Reshaping a nanobody against a DUF5335 family protein

The surface this nanobody covers, on a DUF5335 family protein from Alteromonadaceae, is a face of beta strands with a helix along one side and loops at its edges. Its middle is largely nonpolar, with charged side chains around the rim.

The target sequence, which may be one domain of the protein: MTTHKIEKKHWQDYFDGLSKQFSGRRIEIEVDSLQIGSQVVAKSILLTGIMFDSKDNSLEIITPDLVHTIKDPDSIYVDVDNGILKHIAIKSDETGGEQIIKFIPPLSLTFIK

The starting nanobody: DVQLQASGGGSVQAGGSLRLSCVASQNILDSNYPGWYRQVPGSQRERVALIYKDRIIDAGSVEGRFTISRDNAKNSIYLQMNNLKPEDSAVYYCRANSGGIYWGQGTQVTVSS

Modelled complex:
């Protein structure tokens, strides 16, 4: 298991690049907080984009049906092993918790310009 | 009540260009993330390009050859497709959301080698 923190100055470029590498990939979204514990809020939904909006300071998770917005993330970690992305963990002090995006199946990364 | 009409598909030789149009019966400005998707028989519908918060999210597989645009005065979105390849052959669908989720009827693009 190899978890890496992405520095905030790289968030926009990282997610722009990641969004070019998936089409039709499904994800699971889990929310963990001290107030409500661990809950799966989306099980096997189709991911059509992930974007960091620096003006709104938000990570936008785009699906065909809705956009799931994570406001004011403090830190973002990715679990990548041998070019295979398993999950993204987003911590936010404002929500008092962590949101985990799991790729189903894990995503093989290839950098394409 | 919103209806999307896609047009501009057809047959073209590899290296050619097509421009797809999608006209909405109502103001497409209210759409949060309008986009173009494509589907070959037996596969999932995949995102080609979408607009969200004035940014474009496109598929790496199109390698920058396609440009999505929006003309709010005409209630339309477009997809300019350049340097077409046989693997771009598919039915292309436009999508918008305005009080609901709406799909166009699709327009066939066929690229011959």
């Amino acid at each position: 298991m190899t978890t890496h923190k992405i520095e905030k100055k790289h968030w926009q470029d990282y997610f722009d690049g990641l969004s070019k590498q998936f089409s039709g990939r499904r994800i699971e979204i889990e929310v963990d907080s001290l107030q409500i514990g661990s809950q799966v809020v989306a099980k096997s939904i189709l991911l059509t984009g992930i974007m960091f909006d620096s003006k709104d300071n938000s990570l936008e998770i785009i699906t065909p049906d809705l956009v799931h917005t994570i406001k004011d993330p403090d830190s973002i970690y990715v679990d990548v092993d041998n070019g295979i992305l398993k999950h993204i963990a987003i911590k936010s002090d404002e929500t008092g918790g962590e949101q985990i995006i799991k790729f189903i199946p894990p995503l093989s990364l290839t950098f394409i310009k | 009540d919103v209806q999307l009409q896609a047009s501009g598909g057809g047959s073209v030789q590899a290296g050619g260009s097509l421009r797809l149009s999608c006209v909405a019966s109502q103001n497409i400005l209210d759409s949060n993330y309008p986009g173009w998707y494509r589907q070959v028989p037996g596969s999932q519908r995949e995102r080609v390009a979408l607009i969200y918060k004035d940014r474009i999210i496109d598929a790496g597989s199109v390698e920058g050859r396609f440009t999505i645009s929006r003309d709010n005065a005409k209630n339309s979105i477009y997809l300019q497709m350049n340097n077409l390849k046989p693997e771009d052959s598919a039915v292309y669908y436009c999508r918008a959301n305005s009080g609901g989720i709406y799909w166009g009827q699709g327009t066939q693009v066929t690229v011959s080698s």

Numbering runs sequentially along each chain and follows no antibody scheme. The target's Met51 and Ile62 form the nonpolar middle, next to an acidic cluster of Asp53, Asp56 and Glu60. Its helix contributes Gln12, Asp16 and Lys20, and a loop presents Pro64 and Asp65. The nanobody meets this surface with all three CDR loops and part of its framework.

All structures and binding outcomes here are predictions, and none has been tested by experiment. Each variant is compared with the parent sequence, meaning the best design up to that point. Edits always refer to the nanobody.

1. With Y33L+L50F+R55G, computed binding goes down sharply. In the parent sequence, Tyr33 in CDR1 lies against the target's Ile62, Pro64, Leu66 and Val67 and hydrogen bonds to the backbone of that stretch. In CDR2, Leu50 touches target Ile62, while Arg55 forms a salt bridge with target Asp16. Leucine cannot make tyrosine's side-chain hydrogen bonds, and glycine has no side chain at all. The variant has no reliable predicted placement, and the loss cannot be assigned to any one edit.

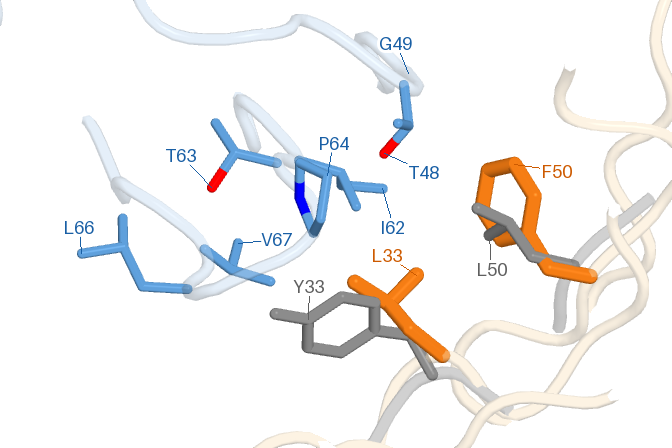
Y33L and L50F laid onto the parent's pose near target Thr48, Ile62, Pro64 and Val67, with old side chains in gray, new ones in orange and target residues in blue. Throughout, dashed lines are the polar contacts of just the one model drawn; the description keeps to bonds found in a majority of the models.

2. Computed binding goes up with Y52R+N97V+I101R. Tyr52 in CDR2 hydrogen bonded to the target's Glu60; arginine forms salt bridges with both Glu60 and Asp53, still touching Met51 but leaving Ile62 and Val67. In CDR3, Val97 meets target Leu66 and Val67 where asparagine had no steady partner, and Arg101 adds a salt bridge to target Asp65. The nanobody's Tyr33 also shifts, giving up backbone hydrogen bonds and gaining one to Glu60. Each edit suits the chemistry of its neighbors, so any could contribute. All three enter the parent sequence.

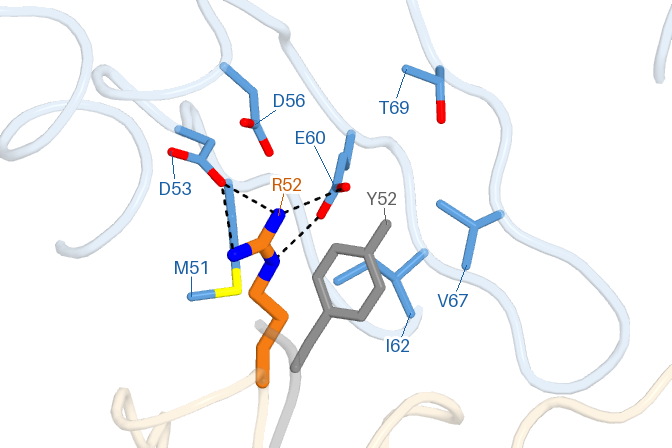
Y52R among the target's Met51, Asp53, Glu60 and Ile62.

3. Y33R sends computed binding far down. Tyr33 had been hydrogen bonding to the target's Glu60 and resting against Ile62 and Val67. Arginine might seem a natural partner for the glutamate, but no dependable binding geometry emerges. Its charge may sit poorly against those nonpolar side chains, especially with the nanobody's Arg52 already serving Glu60.

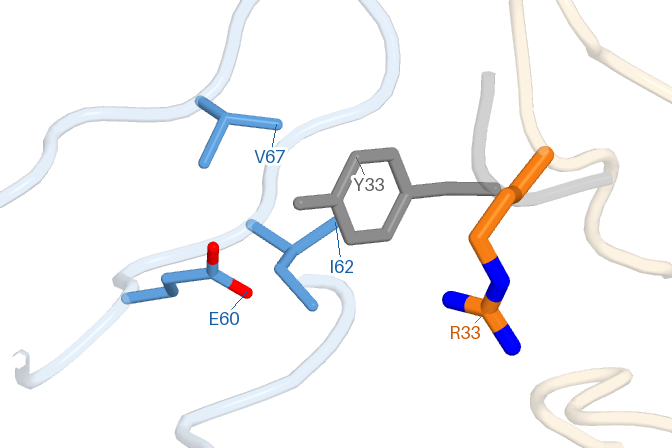
Y33R overlaid on the parent's pose, beside target Glu60, Ile62 and Val67.

4. For L50F on its own, computed binding goes up. Leucine touched the target's Thr48 and Ile62, and the phenyl ring keeps both while extending over Gly49 and Met51. Glycine leaves an open spot on a strand, which a flat ring is plausibly well shaped to cover. Elsewhere, the nanobody's Tyr37 reaches target Leu46 and its Ile57 reaches Asp16, although Arg101 lets go of Asp65. Phe50 is carried forward, and its showing here suggests that the other edits were the trouble in variant 1.

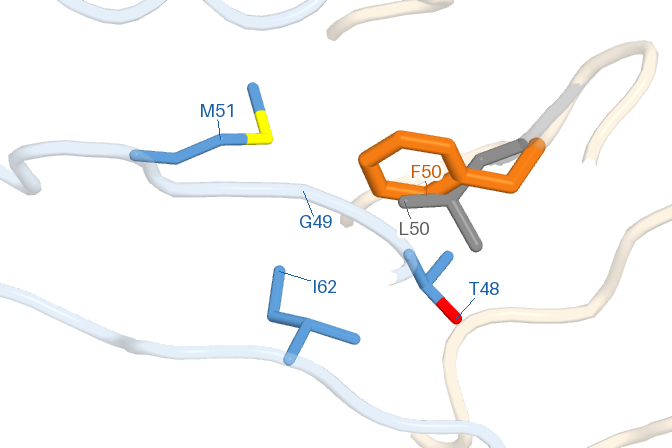
L50F with the target's Thr48, Gly49, Met51 and Ile62.

5. F50W follows, and computed binding goes down by a wide margin. Phenylalanine spanned the target's Thr48, Gly49, Met51 and Ile62, whereas the tryptophan variant cannot be placed with confidence. The likely reading is that the site has room for a single ring but not for the wider indole.

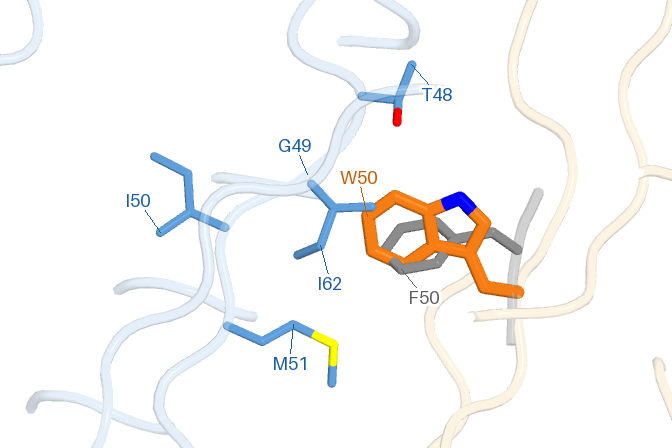
F50W in the neighborhood of target Thr48, Gly49, Met51 and Ile62.

6. Under Y33V, computed binding goes up. Valine touches only the target's Ile62, giving up tyrosine's hydrogen bond to Glu60 and its contact with Val67. The neighbors rearrange: the nanobody's Lys53 gains a salt bridge to Glu60, and its Arg52 leaves target Asp53 and settles against Ile62. A compact nonpolar residue may give these CDR2 side chains more room, so an edit can help even while its own contacts shrink. Val33 joins the parent sequence.

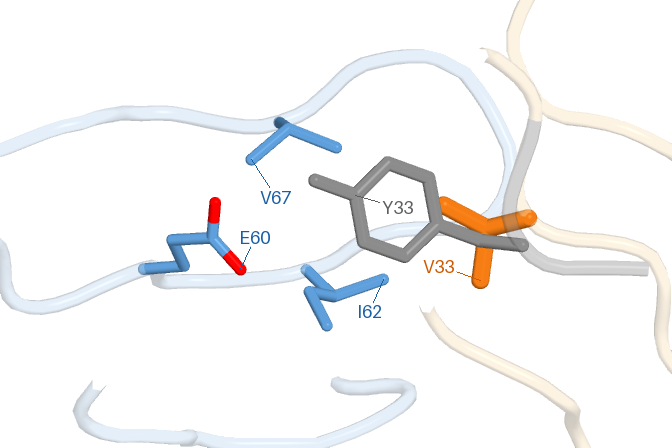
Y33V next to the target's Glu60, Ile62 and Val67.

7. The combination F50L+R52Y+V97R brings computed binding down steeply. Leu50 retains only the target's Thr48 out of the patch that phenylalanine covered. Tyr52 touches target Met51, Glu60, Ile62 and Val67 but cannot replace the salt bridge, and Arg97 finds no stable partner where valine met Asp65 and Leu66. The framework's Tyr37 also loses its hold on target Leu46 and Thr48. Given variant 4, losing the ring at position 50 probably accounts for part of the drop.

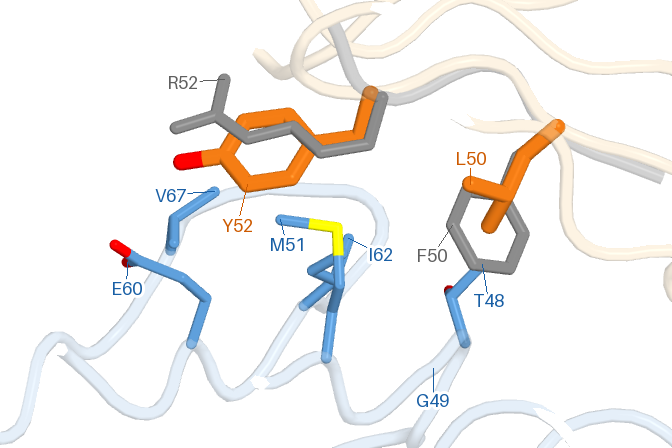
R52Y and F50L with target Thr48, Gly49, Met51, Glu60 and Ile62.

8. With R55Y, computed binding goes a long way down. Arg55 ties the target's helix to its strands: it forms a salt bridge with Asp16, hydrogen bonds to Gln12 and the backbone of Phe52, and lies along Met51. Tyrosine offers bulk and a hydroxyl but no positive charge, and the predicted complex becomes uncertain. This suggests that a large polar side chain is not enough here.

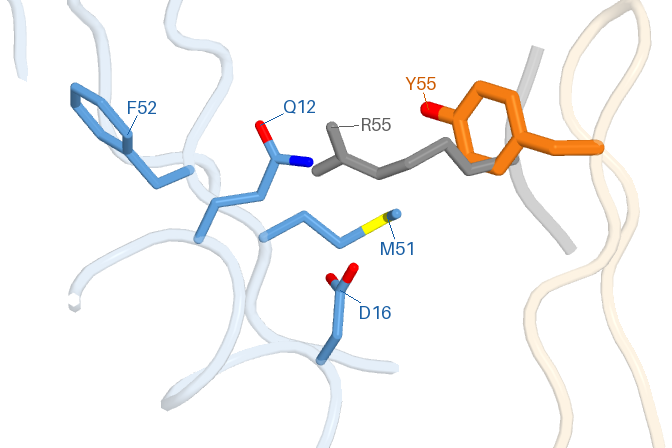
R55Y superimposed on the parent's pose, near target Gln12, Asp16, Met51 and Phe52.

9. R52H leaves computed binding about level. Histidine keeps arginine's contacts with the target's Met51 and Ile62 and offers Glu60 a hydrogen bond in place of the salt bridge, while the nanobody's Lys53 gains contact with target Asp53. A full positive charge therefore seems optional at position 52. The parent sequence keeps arginine.

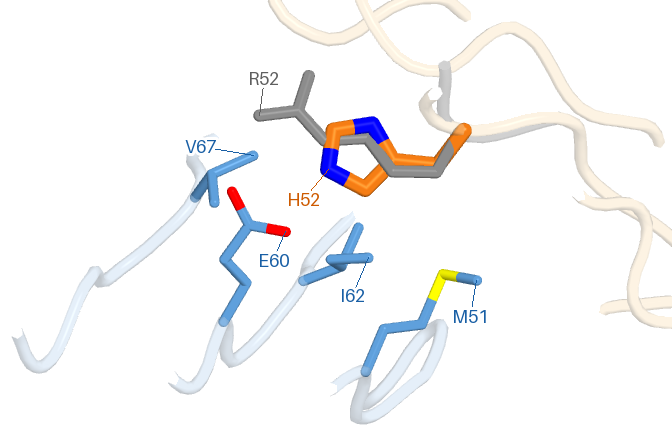
R52H beside the target's Met51, Glu60, Ile62 and Val67.

10. After R52K, computed binding goes down heavily. Lysine preserves the salt bridge to the target's Glu60 and adds one to Asp53, but loses Ile62. The nanobody's Lys53 no longer pairs with Glu60, and its Tyr37 and Glu46 lose contact with target Leu46 and Gly24, respectively. Arginine and histidine both end in flat groups, which may cover the nonpolar surface better than lysine's narrow tip. Conserving charge does not guarantee a conservative edit.

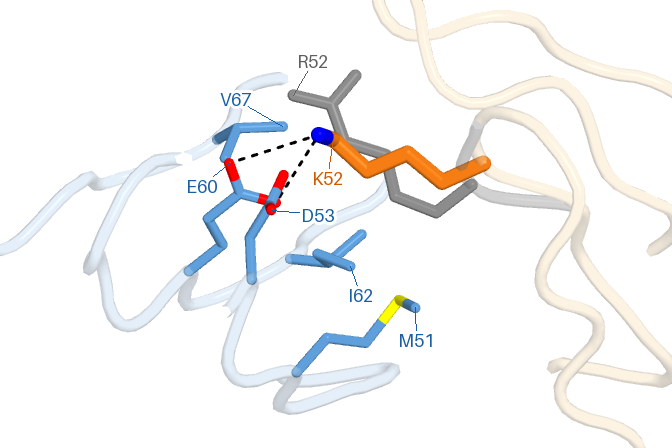
R52K with target Met51, Asp53, Glu60 and Ile62.

11. Computed binding goes down markedly for R52W+R55L+A59Q, and the nanobody's position on the target is unresolved. The first two edits remove the positive charges that paired with target Glu60 and Asp16. The third enlarges an alanine that only grazed target Lys20, Phe22 and Ser23. Losing Arg55 could be enough, judging by variant 8, but the edits cannot be separated.

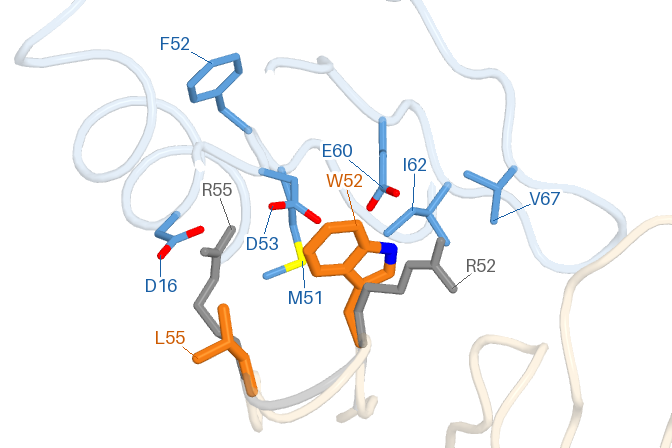
R52W and R55L set onto the parent's pose, among target Asp16, Met51, Phe52, Glu60 and Ile62.

12. R52Y+R55S+R95P takes computed binding far down, with no trustworthy arrangement of the complex. The three arginines had formed salt bridges with the target's Glu60, Asp16 and Asp65, respectively, and all the replacements are neutral. Proline may also distort the base of CDR3, where Arg95 hydrogen bonded to the backbone of target Pro64. Any of these changes could be responsible.

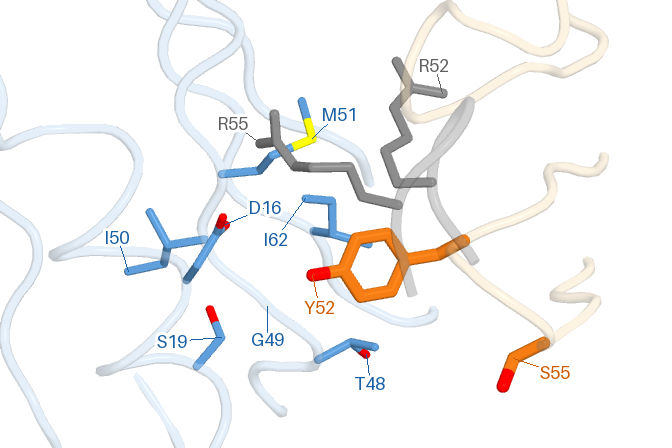
R52Y and R55S, shown with target Asp16, Ser19, Thr48, Met51 and Ile62.

13. With D58H, computed binding is essentially unchanged. This CDR2 aspartate formed a salt bridge with the target's Lys20 in the starting design, but in the parent sequence it merely brushes that residue, as does histidine. There seems to be little to gain or lose in this swap, and Asp58 stays.

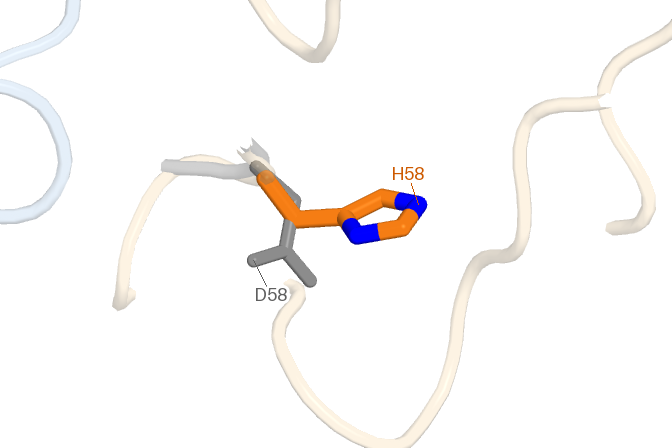
D58H, with no target residue close enough to be drawn.

14. R55V drives computed binding down sharply, leaving no credible model of the complex. Valine could in principle offer nonpolar contact to the target's Met51. It is short and has no side-chain hydrogen bond donors, however, so it cannot reproduce arginine's links to target Gln12, Asp16 and Phe52.

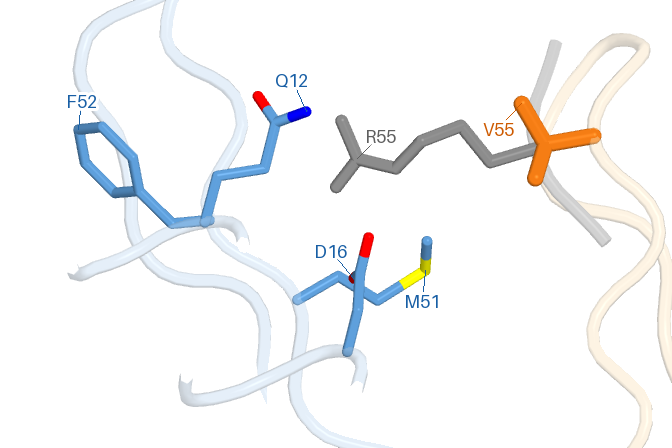
R55V laid onto the parent's pose, facing target Gln12, Asp16, Met51 and Phe52.

15. For R55T, computed binding goes down a great deal, and the predicted placement is unreliable. Threonine is about the size of valine but carries a hydroxyl, which does not make up for arginine's salt bridge to target Asp16. Taken with tyrosine and valine, this suggests that the site needs long reach together with a charged, hydrogen-bonding tip.

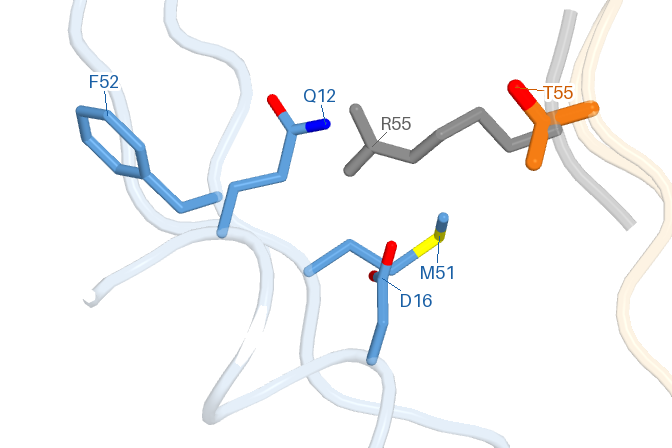
R55T overlaid on the parent's pose, with target Gln12, Asp16, Met51 and Phe52.

16. With K53R+R55T+V97Y, computed binding goes far down and no convincing complex forms in the prediction. Arg53 preserves the charge that lysine presented to the target's Asp53, Asp56 and Glu60, while Tyr97 puts a large ring where valine met target Asp65 and Leu66. Since R55T alone causes a large drop, this variant says little about either companion edit.

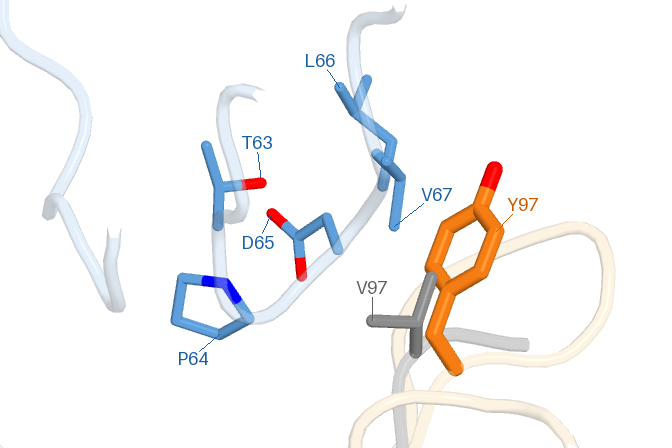
V97Y superimposed on the parent's pose, by the target's Pro64, Asp65, Leu66 and Val67.

17. V33A+R52N+K53R sends computed binding down steeply. Alanine only skims the target's Ile62, which valine contacted firmly. Asn52 still meets target Met51 and Ile62, with a hydrogen bond replacing the salt bridge to Glu60, and Arg53 keeps lysine's pairing with the acidic cluster. Thinner coverage of Ile62 may matter, but these modest contact changes do not readily explain so large a fall.

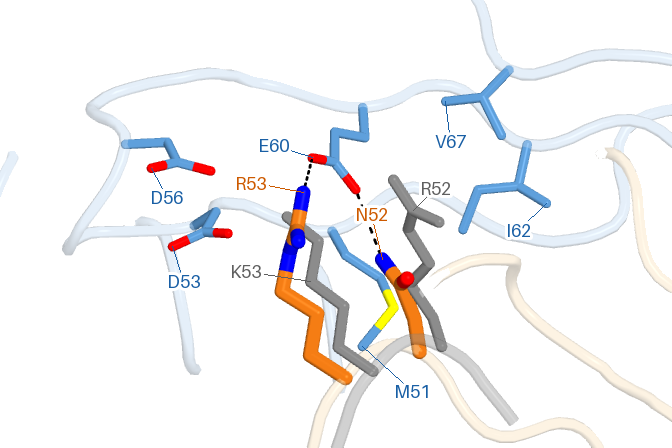
R52N and K53R among target Met51, Asp53, Asp56, Glu60 and Ile62.

18. Computed binding goes down substantially with R95I. Isoleucine still touches the target's Pro64, but loses arginine's hydrogen bond to that residue's backbone and its salt bridge to Asp65. The framework loosens too, as Tyr37 leaves target Pro64, Glu46 leaves Gly24, and Arg47 drops its hydrogen bond to Phe22. Arginine's polar tip appears to anchor this edge in a way that nonpolar contact does not.

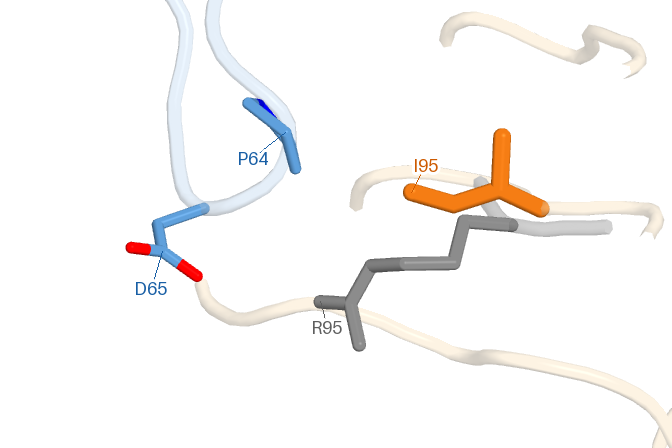
R95I beside the target's Pro64 and Asp65.

The best design overall is variant 6, which carries Y33V+L50F+Y52R+N97V+I101R relative to the start. Its computed binding is far higher than the starting nanobody's, and its interface is predicted with confidence.

Its sequence: DVQLQASGGGSVQAGGSLRLSCVASQNILDSNVPGWYRQVPGSQRERVAFIRKDRIIDAGSVEGRFTISRDNAKNSIYLQMNNLKPEDSAVYYCRAVSGGRYWGQGTQVTVSS

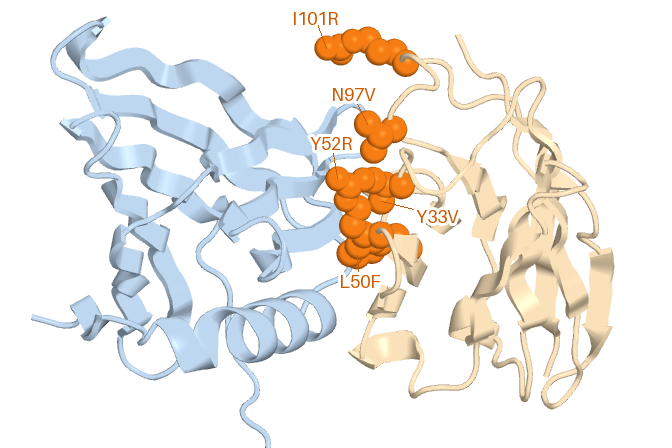
The whole final complex, with the target in pale blue, the nanobody in pale orange and the side chains that differ from the start as orange spheres.

For this target, the predictions favor a closely fitted nonpolar center ringed by positive charges. At the center, they prefer the nanobody's Phe50 over the target's Gly49, Met51 and Ile62, with a compact Val33 alongside. Position 52 does best with arginine or histidine, both of which touch target Met51 and Ile62 while engaging Glu60.

At the rim, they favor keeping the nanobody's Arg55 for target Asp16 and its Arg95 for target Pro64 and Asp65. Lys53 facing the acidic cluster and Val97 against target Leu66 also fit, though neither position is varied alone. The framework adds support, with Tyr37 hydrogen bonding to target Thr48, and Arg47 to the backbone of target Ser19, Phe22 and Thr48. The changes they argue against are arginine at 33, leucine or tryptophan at 50, lysine at 52, and trading Arg55 or Arg95 for a neutral side chain.